# Reading an antibody interface on an AsnC/Lrp domain

A histidine, set in a loop beside an aspartate, marks this site on the target, an AsnC/Lrp transcription regulator ligand binding domain-containing protein from Pseudomonadota. The binder is an antibody Fv. Every structure and binding verdict here is computed, not measured.

Target: MQTIFVMVKCQLGKAYDVAAAAVDKLDHVSEVYSISGQHDLMMKCTLDDDMDIGHFVTSELQLIDGITDTFTLITFNAFT

Starting design: VH: EVQLVQSGAEVKKPGASVKVSCKASGYSSLYLRIHWVRQAPGQGLEWIGGIRPLIGLTFYRRKFQGRVTMTADTSTSTVYMELSSLRSEDTAVYYCARTGSGPYMSLAYWGQGTLVTVSS VL: DVQVTQSPSSLSASVGDRVTITCRSSQSVEPSYGGNDLSWYLHKPGKAPQLLIYEASTRASGVPDRFSGSGSGTDFTLTISSLQPEDFATYYCQQYDDGTFTFGQGTKVEIK

Here is the predicted structure of the unmutated complex.
């Protein structure tokens, strides 16, 4: 299993709807946070080791209505 | 390719419980978001509930709340539906199903069905 | 609680006929976060249901183009442009809303 984080920018007034849709409809999204800065949401995604990250982001996550931009943070190690 | 394989037919008496399994293959344990749908003889399709193991959630149709329990074993990629306090009207074919790719709530993949017969 | 009603409950048609089935929801299938969460299925005795249409109008993979879906809000339509012998089946619409799947009562299509 691999974890990625995706920062998401939303249309004005759409951040809640985008967050709700992601949690409800995307199997790989486990947590969504409201954040400050240039993006509106941080999505924690749990993927299979052999999943194509780029394909997931473009063909599943970005299909949610109201998203204007995404920025993917690929992780290498979990420090626990 | 995605496959959902269910356990075999069951015959039960009223008041008993039944536990139907649904083993997923061709994808990871993260895809164990499984919904259960049944069809009684002469009736339409009826959604029972679903499970999303990744975030520890179950969803049950109100009609079945208190009688249905859905669990998952991610190590074997298997989901279970247990229905208790069985009645004759629970006689049906029980299907497991899951959604396809993307943020779409349609049941793209279906198991072969499990006949549960409740009779004296 | 969402209620979904199909019309007609059954119909008989000849091979080559245009068949139309309607689905009405008691609440709008209004996408708060994208698309129309309305799907159509084909179900034959002894087989698992088969997804035909999702998002009201998109054909699932491998579904012939004689099947089409349309509609929005509360009223949706499945159309079979030229009925084939293998299309003898029961058809269901299904709405999704906030964790809940709701099926219509079904429409049985019989070939004359």
């Amino acid at each position: 299993m691999q974890t990625i984080f995706v920062m998401v920018k939303c249309q004005l007034g759409k951040a809640y709807d985008v967050a709700a849709a992601a949690v409800d409809k995307l199997d790989h999204v486990s947590e969504v946070y409201s954040i400050s800065g240039q993006h509106d949401l941080m999505m924690k995604c749990t993927l299979d080791d052999d999943m194509d990250i780029g394909h997931f982001v473009t063909s599943e996550l970005q299909l949610i209505d109201g998203i204007t931009d995404t920025f993917t943070l690929i992780t290498f190690n979990a420090f626990t | 390719e995605v496959q959902l394989v269910q356990s075999g037919a069951e015959v039960k008496k009223p008041g008993a419980s039944v536990k139907v399994s649904c083993k997923a293959s061709g994808y990871s344990s993260l895809y164990l978001r499984i919904h259960w749908v049944r069809q009684a003889p002469g009736q339409g399709l009826e959604w029972i509930g679903g499970i999303r193991p990744l975030i520890g959630l179950t969803f049950y149709r109100r009609k079945f709340q208190g009688r249905v329990t859905m669990t998952a074993d991610t190590s074997t990629s298997t989901v279970y539906m247990e229905l208790s306090s069985l009645r004759s009207e629970d006689t049906a074919v029980y299907y497991c199903a899951r959604t396809g790719s993307g943020p779409y709530m349609s049941l793209a993949y279906w198991g072969q069905g499990t006949l549960v017969t409740v009779s004296s | 609680d969402v209620q979904v009603t199909q019309s007609p409950s059954s119909l008989s048609a000849s091979v080559g006929d245009r068949v139309t089935i309607t689905c009405r929801s008691s609440q709008s299938v209004e996408p708060s976060y994208g698309g129309n969460d309305l799907s159509w299925y084909l179900h034959k005795p002894g087989k698992a249901p088969q997804l035909l249409i999702y998002e009201a109008s998109t054909r699932a993979s491998g579904v012939p183009d004689r099947f089409s879906g349309s509609g929005s809000g509360t009223d949706f339509t499945l159309t079979i442009s030229s009925l084939q012998p293998e299309d003898f089946a029961t058809y269901y619409c299904q709405q999704y809303d906030d964790g809940t799947f709701t099926f219509g009562q079904g429409t049985k299509v019989e070939i004359k």

Binder residues carry VH or VL and are numbered sequentially along each chain. Unprefixed residues belong to the target. The starting design is the current lead until a variant beats it.

## The acidic loops and their surroundings

Q: In trial 1, VH L30→K + VH R33→K + VL D37→Q replace, respectively, a contact with M1 and D48, a salt bridge to D27, and another to K25. Is predicted binding diminished?

A: Yes, greatly, and no reliable pose emerges. Disturbed charge pairing may contribute, but no mutation is tested alone.

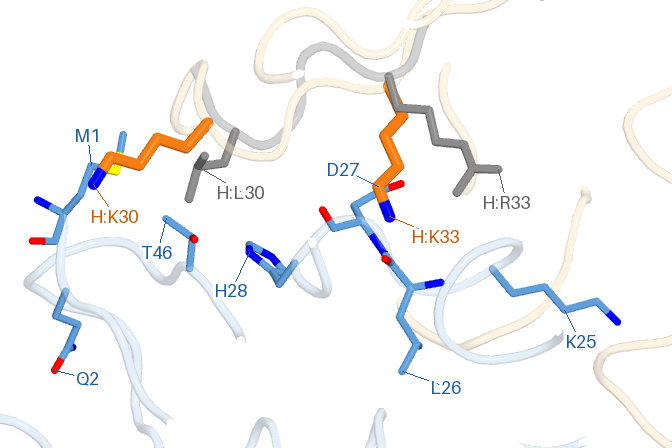
VH R33→K + VH L30→K overlaid on the lead's pose near M1 and D27, with old side chains gray, new ones orange and target residues blue. Throughout, dashed lines are the polar contacts of just the one model drawn; the discussion ignores those that don't recur across predictions.

Q: Trial 2 is VH S28→T + VH L54→N + VL D37→N. The serine hydrogen-bonds to D48, the leucine meets H28 and T46, and the aspartate pairs with K25. Does modelled binding go up?

A: No, it falls sharply, and the placement is uncertain. Both trials so far neutralize K25's partner, a possible shared cause.

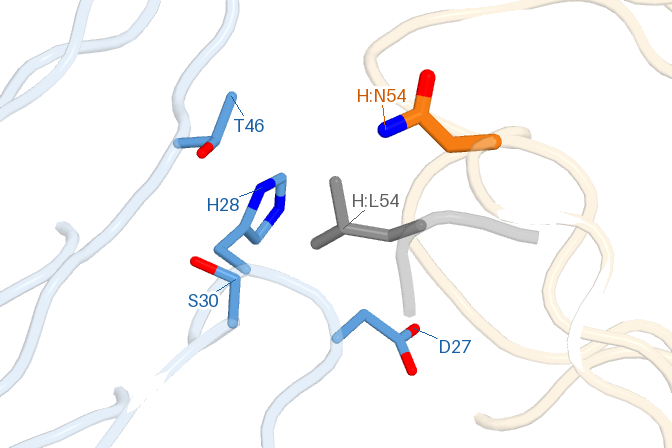
VH L54→N overlaid on the lead's pose near H28 and T46.

Q: Trial 3 is VH L30→I + VH L32→R + VH L54→I. The first leucine touches M1 and D48, the second nothing steadily, the third H28 and T46. Is predicted binding better, or not?

A: Better, and this becomes the current lead. VH R32 lies against H28 and forms a salt bridge with E60, while the isoleucines add no partners. The charge pair is the likeliest cause, though it is not isolated.

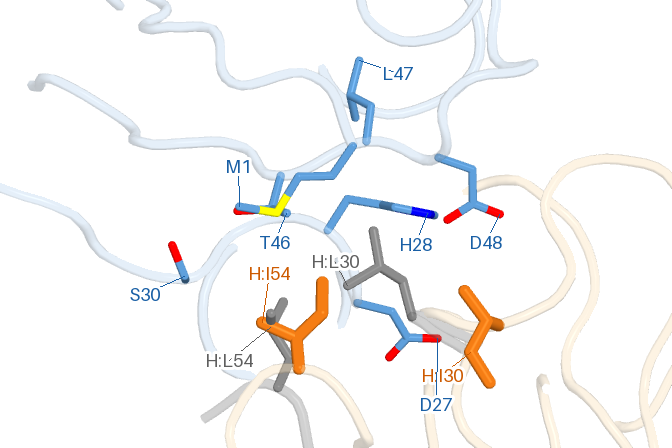
VH L54→I + VH L30→I beside H28, T46 and D48.

## VH CDR1 and CDR3

Q: Trial 4 is VH Y27→V + VH P103→V. The tyrosine meets D50, M51 and the D52 backbone, and the proline nestles among L26, E60, L63 and I64. Should we expect stronger binding?

A: No, far weaker binding is predicted, with no dependable pose. Valine may fit poorly in place of either ring.

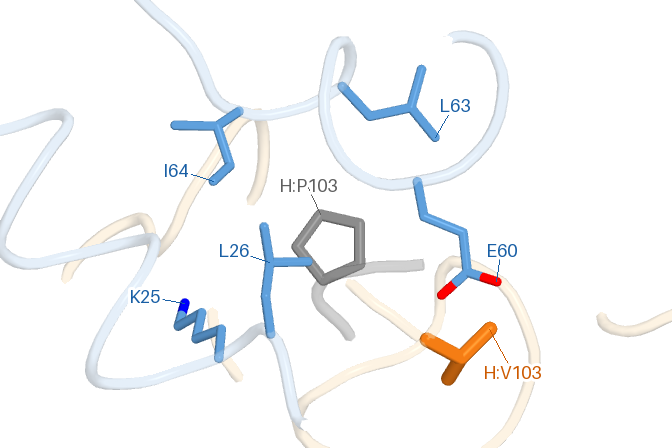
VH P103→V overlaid on the lead's pose near L63 and I64.

Q: Trial 5 is VH Y31→H + VH S101→Y + VH P103→D. The tyrosine spans H28, T46, L47 and D48, the serine touches E60, and the proline sits as before. Does this strengthen modelled binding?

A: No, it weakens greatly, leaving the pose unresolved. A charge beside nonpolar L63 and I64 is one plausible cost.

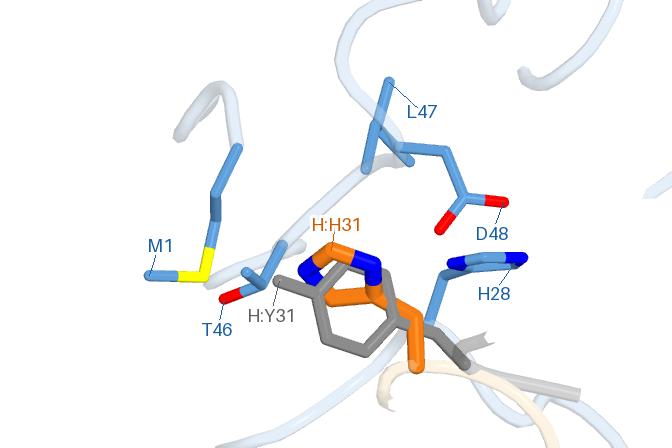
VH Y31→H beside H28, T46 and D48.

## The CDR1 loops of both chains

Q: Trial 6, VH I30→L, changes a residue resting on D48. Is it a predicted improvement?

A: No, a step backward. The leucine makes no lasting contact, and VH R52 loses its hydrogen bond to V23. Different branching may shift the neighboring loops in this design.

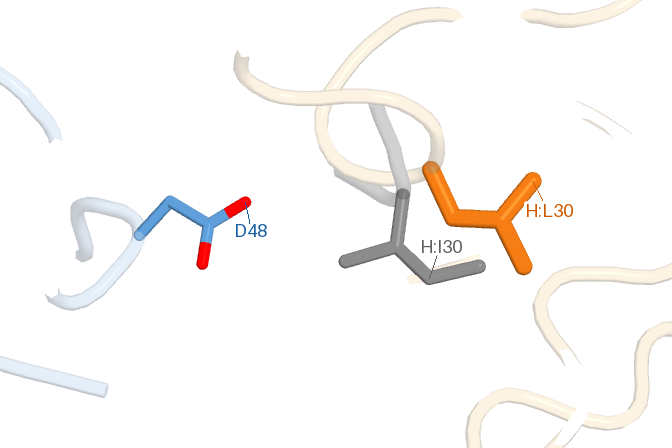
VH I30→L beside D48.

Q: Trial 7 is VH Y27→P + VL S32→I + VL Y33→F. VH Y27 meets D50 through D52, VL S32 grazes D17, and VL Y33 covers D17, A20, A21, D24 and K25. Is predicted binding diminished?

A: Yes, severely. Neither proline nor isoleucine holds a contact, and phenylalanine keeps only A20 and A21. Lost packing on both chains probably contributes.

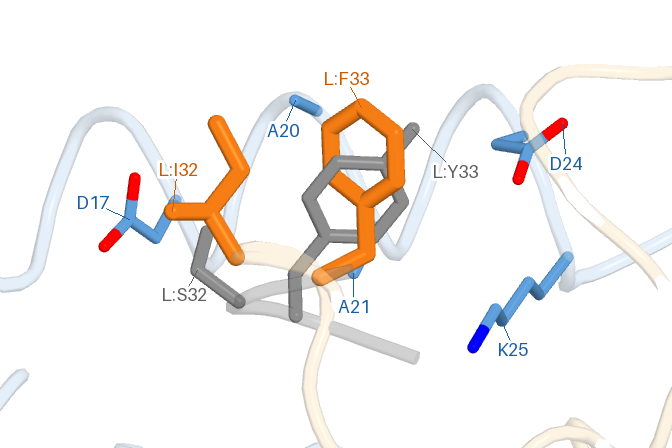
VL Y33→F + VL S32→I near D17, A20 and A21.

Q: Trial 8 is VH I30→L + VH I34→T. The first isoleucine rests on D48, and the second has no steady partner. Does the model bind better?

A: Yes, predicted binding rises, making this the current lead. VH L30 now touches D48 and hydrogen-bonds to it through its own backbone. Since leucine alone hurt in trial 6, VH T34 makes the difference. It has no steady target contact either, so it may act by repositioning the loop.

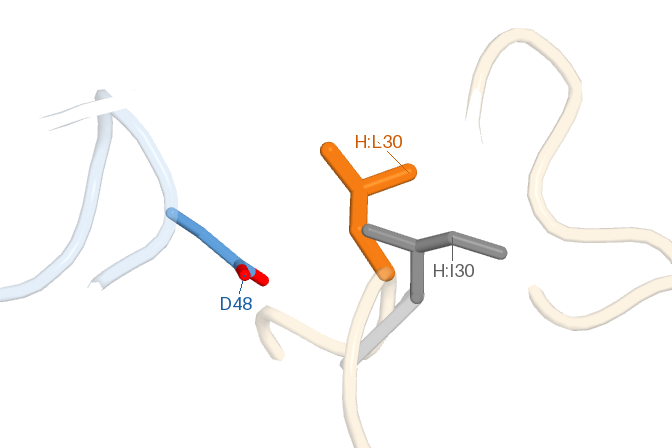
VH I30→L beside D48.

## Around H28

Q: Trial 9, VH I54→L, restores the starting residue where isoleucine now touches only T46. Is predicted binding better, or not?

A: Better, and it becomes the current lead. Leucine reaches H28 and S30 as well as T46. Branching farther from the backbone seems to suit this surface.

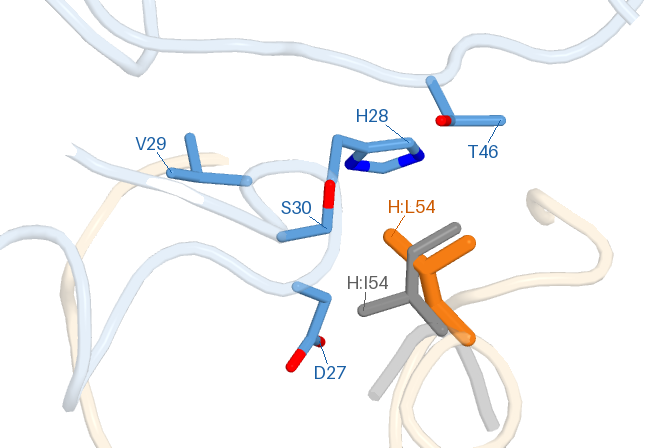
VH I54→L beside H28, S30 and T46.

Q: Trial 10 is VH Y31→T + VH R32→G + VL D98→S. The tyrosine covers H28 and T46 through D48, the arginine pairs with E60, and the aspartate sits near like-charged D24. Does stronger modelled binding result?

A: No, it is much weaker. Threonine hydrogen-bonds to H28 and D48, glycine skims D27 and H28, and serine grazes D24. Losing the ring and salt bridge apparently outweighs any relief from repulsion.

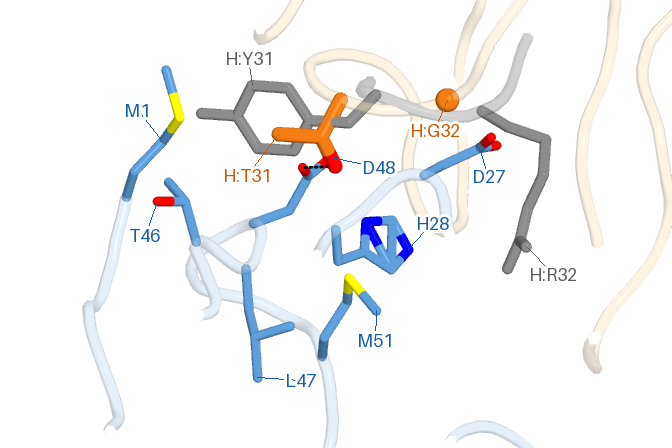
VH Y31→T + VH R32→G near D27, H28 and D48.

## The target's helices and the D27 loop

Q: Trial 11, VH P103→Y, enlarges a residue lying against E60, L63 and I64. Does it strengthen predicted binding?

A: No, it weakens it greatly. Tyrosine finds no stable partner, and VH S101 and VH G102 both lose E60. Proline's compact, rigid ring probably holds this turn in place.

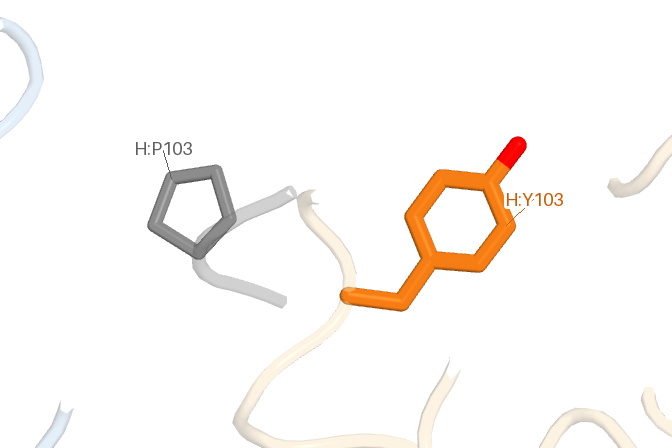
VH P103→Y, with the old binder overlaid on the new pose.

Q: Trial 12 is VH R52→G + VH Y104→A + VL Y96→T. The arginine bonds to D27 and the V23 and L26 backbone, VH Y104 touches L63, and VL Y96 hydrogen-bonds to D24. Is an improvement predicted?

A: No, a large step backward, with no trustworthy pose. The short replacements presumably cannot reach those partners.

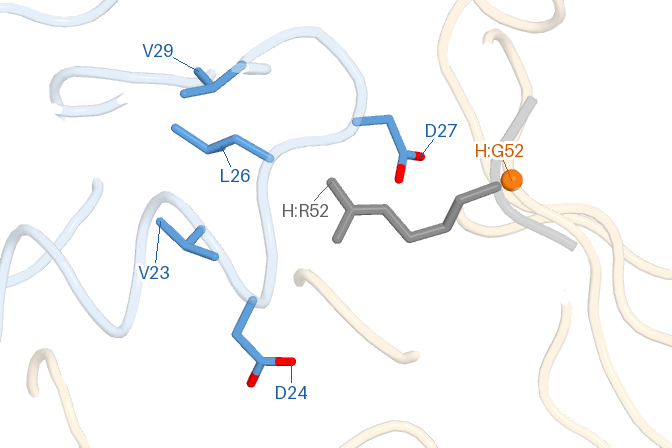
VH R52→G overlaid on the lead's pose near V23, L26 and D27.

Q: Trial 13, VH R52→H, changes only that partner of V23, L26 and D27. Is modelled binding diminished?

A: Yes. Histidine touches D27 but makes neither the salt bridge nor the backbone hydrogen bonds, probably because it is shorter and mostly neutral.

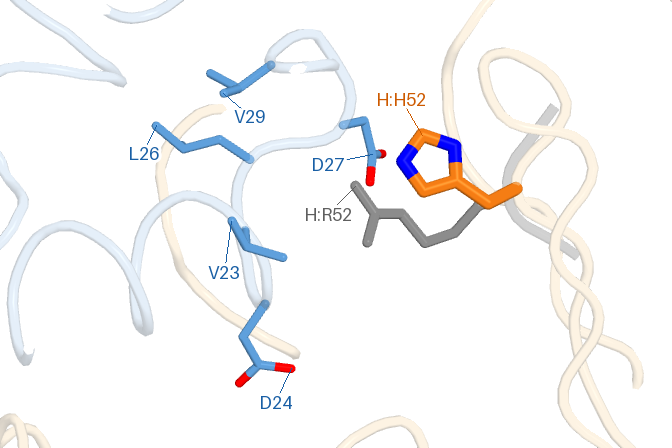
VH R52→H near V23, L26 and D27.

Q: Trial 14 is VH G102→D + VL S32→N. The glycine's backbone hydrogen-bonds to E60, and the serine grazes D17. Does predicted binding go up?

A: No, it drops steeply. Aspartate only brushes S59 and L63, asparagine skims A21, D24 and K25, and VH Y104 leaves L63. Repulsion from E60 may contribute.

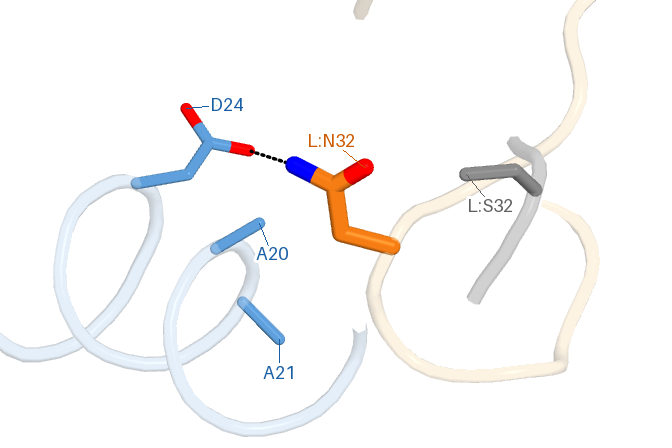
VL S32→N near A21 and D24, with the old binder overlaid on the new pose.

Q: Trial 15, VH P103→S, puts a small polar residue where proline meets E60, L63 and I64. Is computed binding better, or not?

A: It is far worse. Serine holds no contact, and its two preceding neighbors again lose E60. With both large and small replacements failing, proline's shape and stiffness look important.

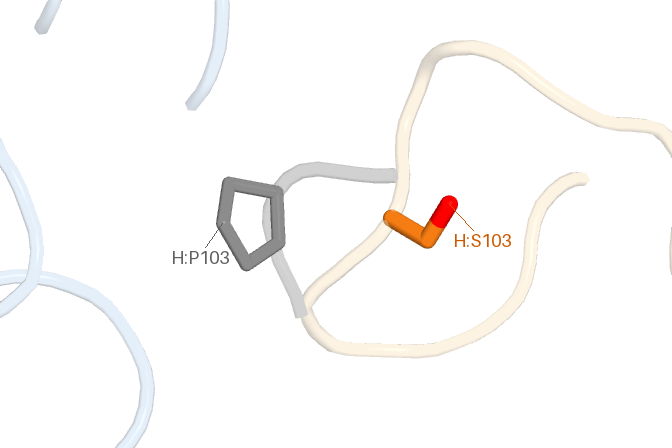
VH P103→S, with the old binder overlaid on the new pose.

Q: Trial 16, VH Y104→K + VL Y96→W, replaces the tyrosines meeting L63 and D24, respectively. Does it bring stronger predicted binding?

A: No, much weaker. Lysine lacks a steady partner, and tryptophan touches D24 and K25 without the hydrogen bond. Either loss could be responsible.

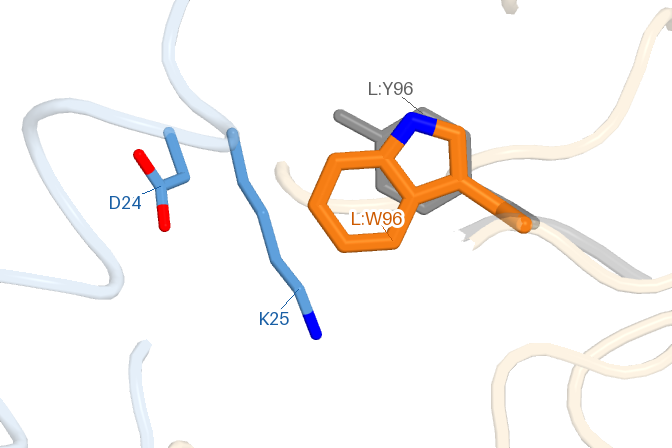
VL Y96→W beside D24 and K25.

Q: Trial 17, VH R32→V + VH P103→V, replaces E60's salt bridge partner and the proline against E60, L63 and I64. Does it strengthen modelled binding?

A: No, it weakens it. VH V32 merely brushes D27 and H28, while VH V103 meets K25 and L63. Retained nonpolar contact may explain why the drop is milder than with serine or tyrosine.

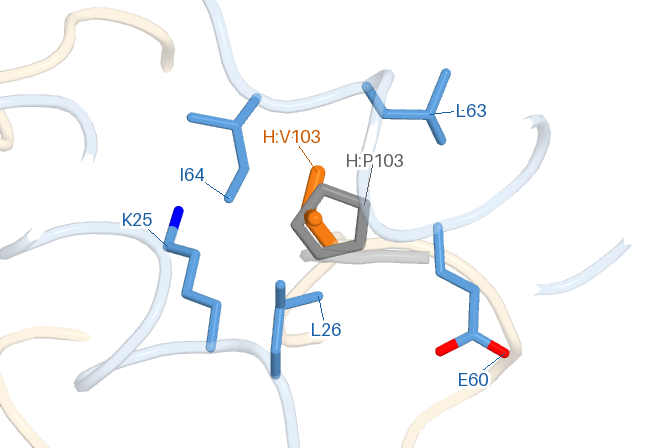
VH P103→V near K25, E60 and L63.

Q: Trial 18, VH L30→Y + VH G102→H, changes residues whose backbones hydrogen-bond to D48 and E60, respectively. Is it predicted to improve on the current lead?

A: No, it is a large step backward. Tyrosine keeps the D48 bond, but histidine only grazes S59, E60 and L63. As in trial 14, the turn may need glycine, though neither trial isolates it.

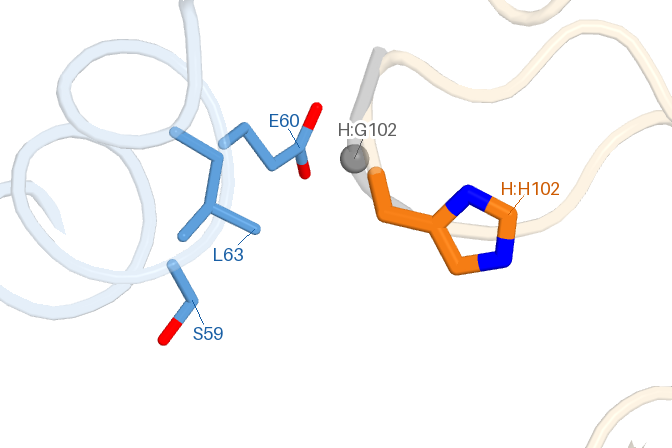
VH G102→H near S59, E60 and L63.

## The whole interface

The best design comes from trial 9 and is predicted to bind far better than the start. With two leucines restored, it differs only by VH L32→R + VH I34→T.

Final design: VH: EVQLVQSGAEVKKPGASVKVSCKASGYSSLYRRTHWVRQAPGQGLEWIGGIRPLIGLTFYRRKFQGRVTMTADTSTSTVYMELSSLRSEDTAVYYCARTGSGPYMSLAYWGQGTLVTVSS VL: DVQVTQSPSSLSASVGDRVTITCRSSQSVEPSYGGNDLSWYLHKPGKAPQLLIYEASTRASGVPDRFSGSGSGTDFTLTISSLQPEDFATYYCQQYDDGTFTFGQGTKVEIK

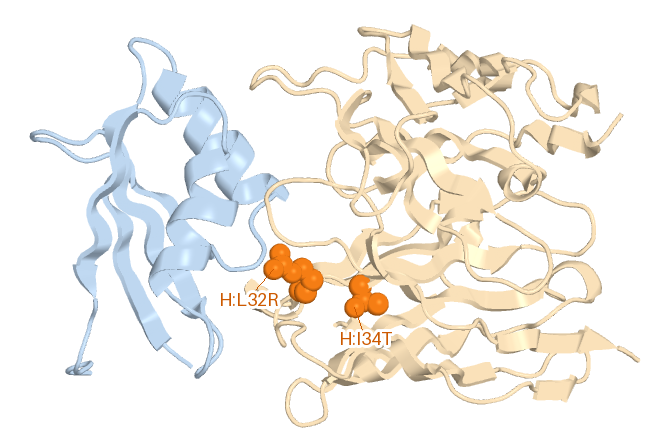
The final complex, with the target pale blue, the binder pale orange and side chains differing from the start as orange spheres.

The predictions favor arginines facing this target's acids: VH R32 for E60, and VH R33 and VH R52 for D27 and the nearby backbone. Single-position comparisons support VH R52, leucine at VH 54 beside H28, proline at VH 103 against L63 and I64, and threonine at VH 34 alongside VH L30.

Combined mutations give less direct support to glycine at VH 102, aspartate at VL 37 for K25, and tyrosines at VH 31, VH 104, VL 33 and VL 96. The models argue against shortening the arginines, giving up those tyrosines, or altering the glycine-proline turn beside E60.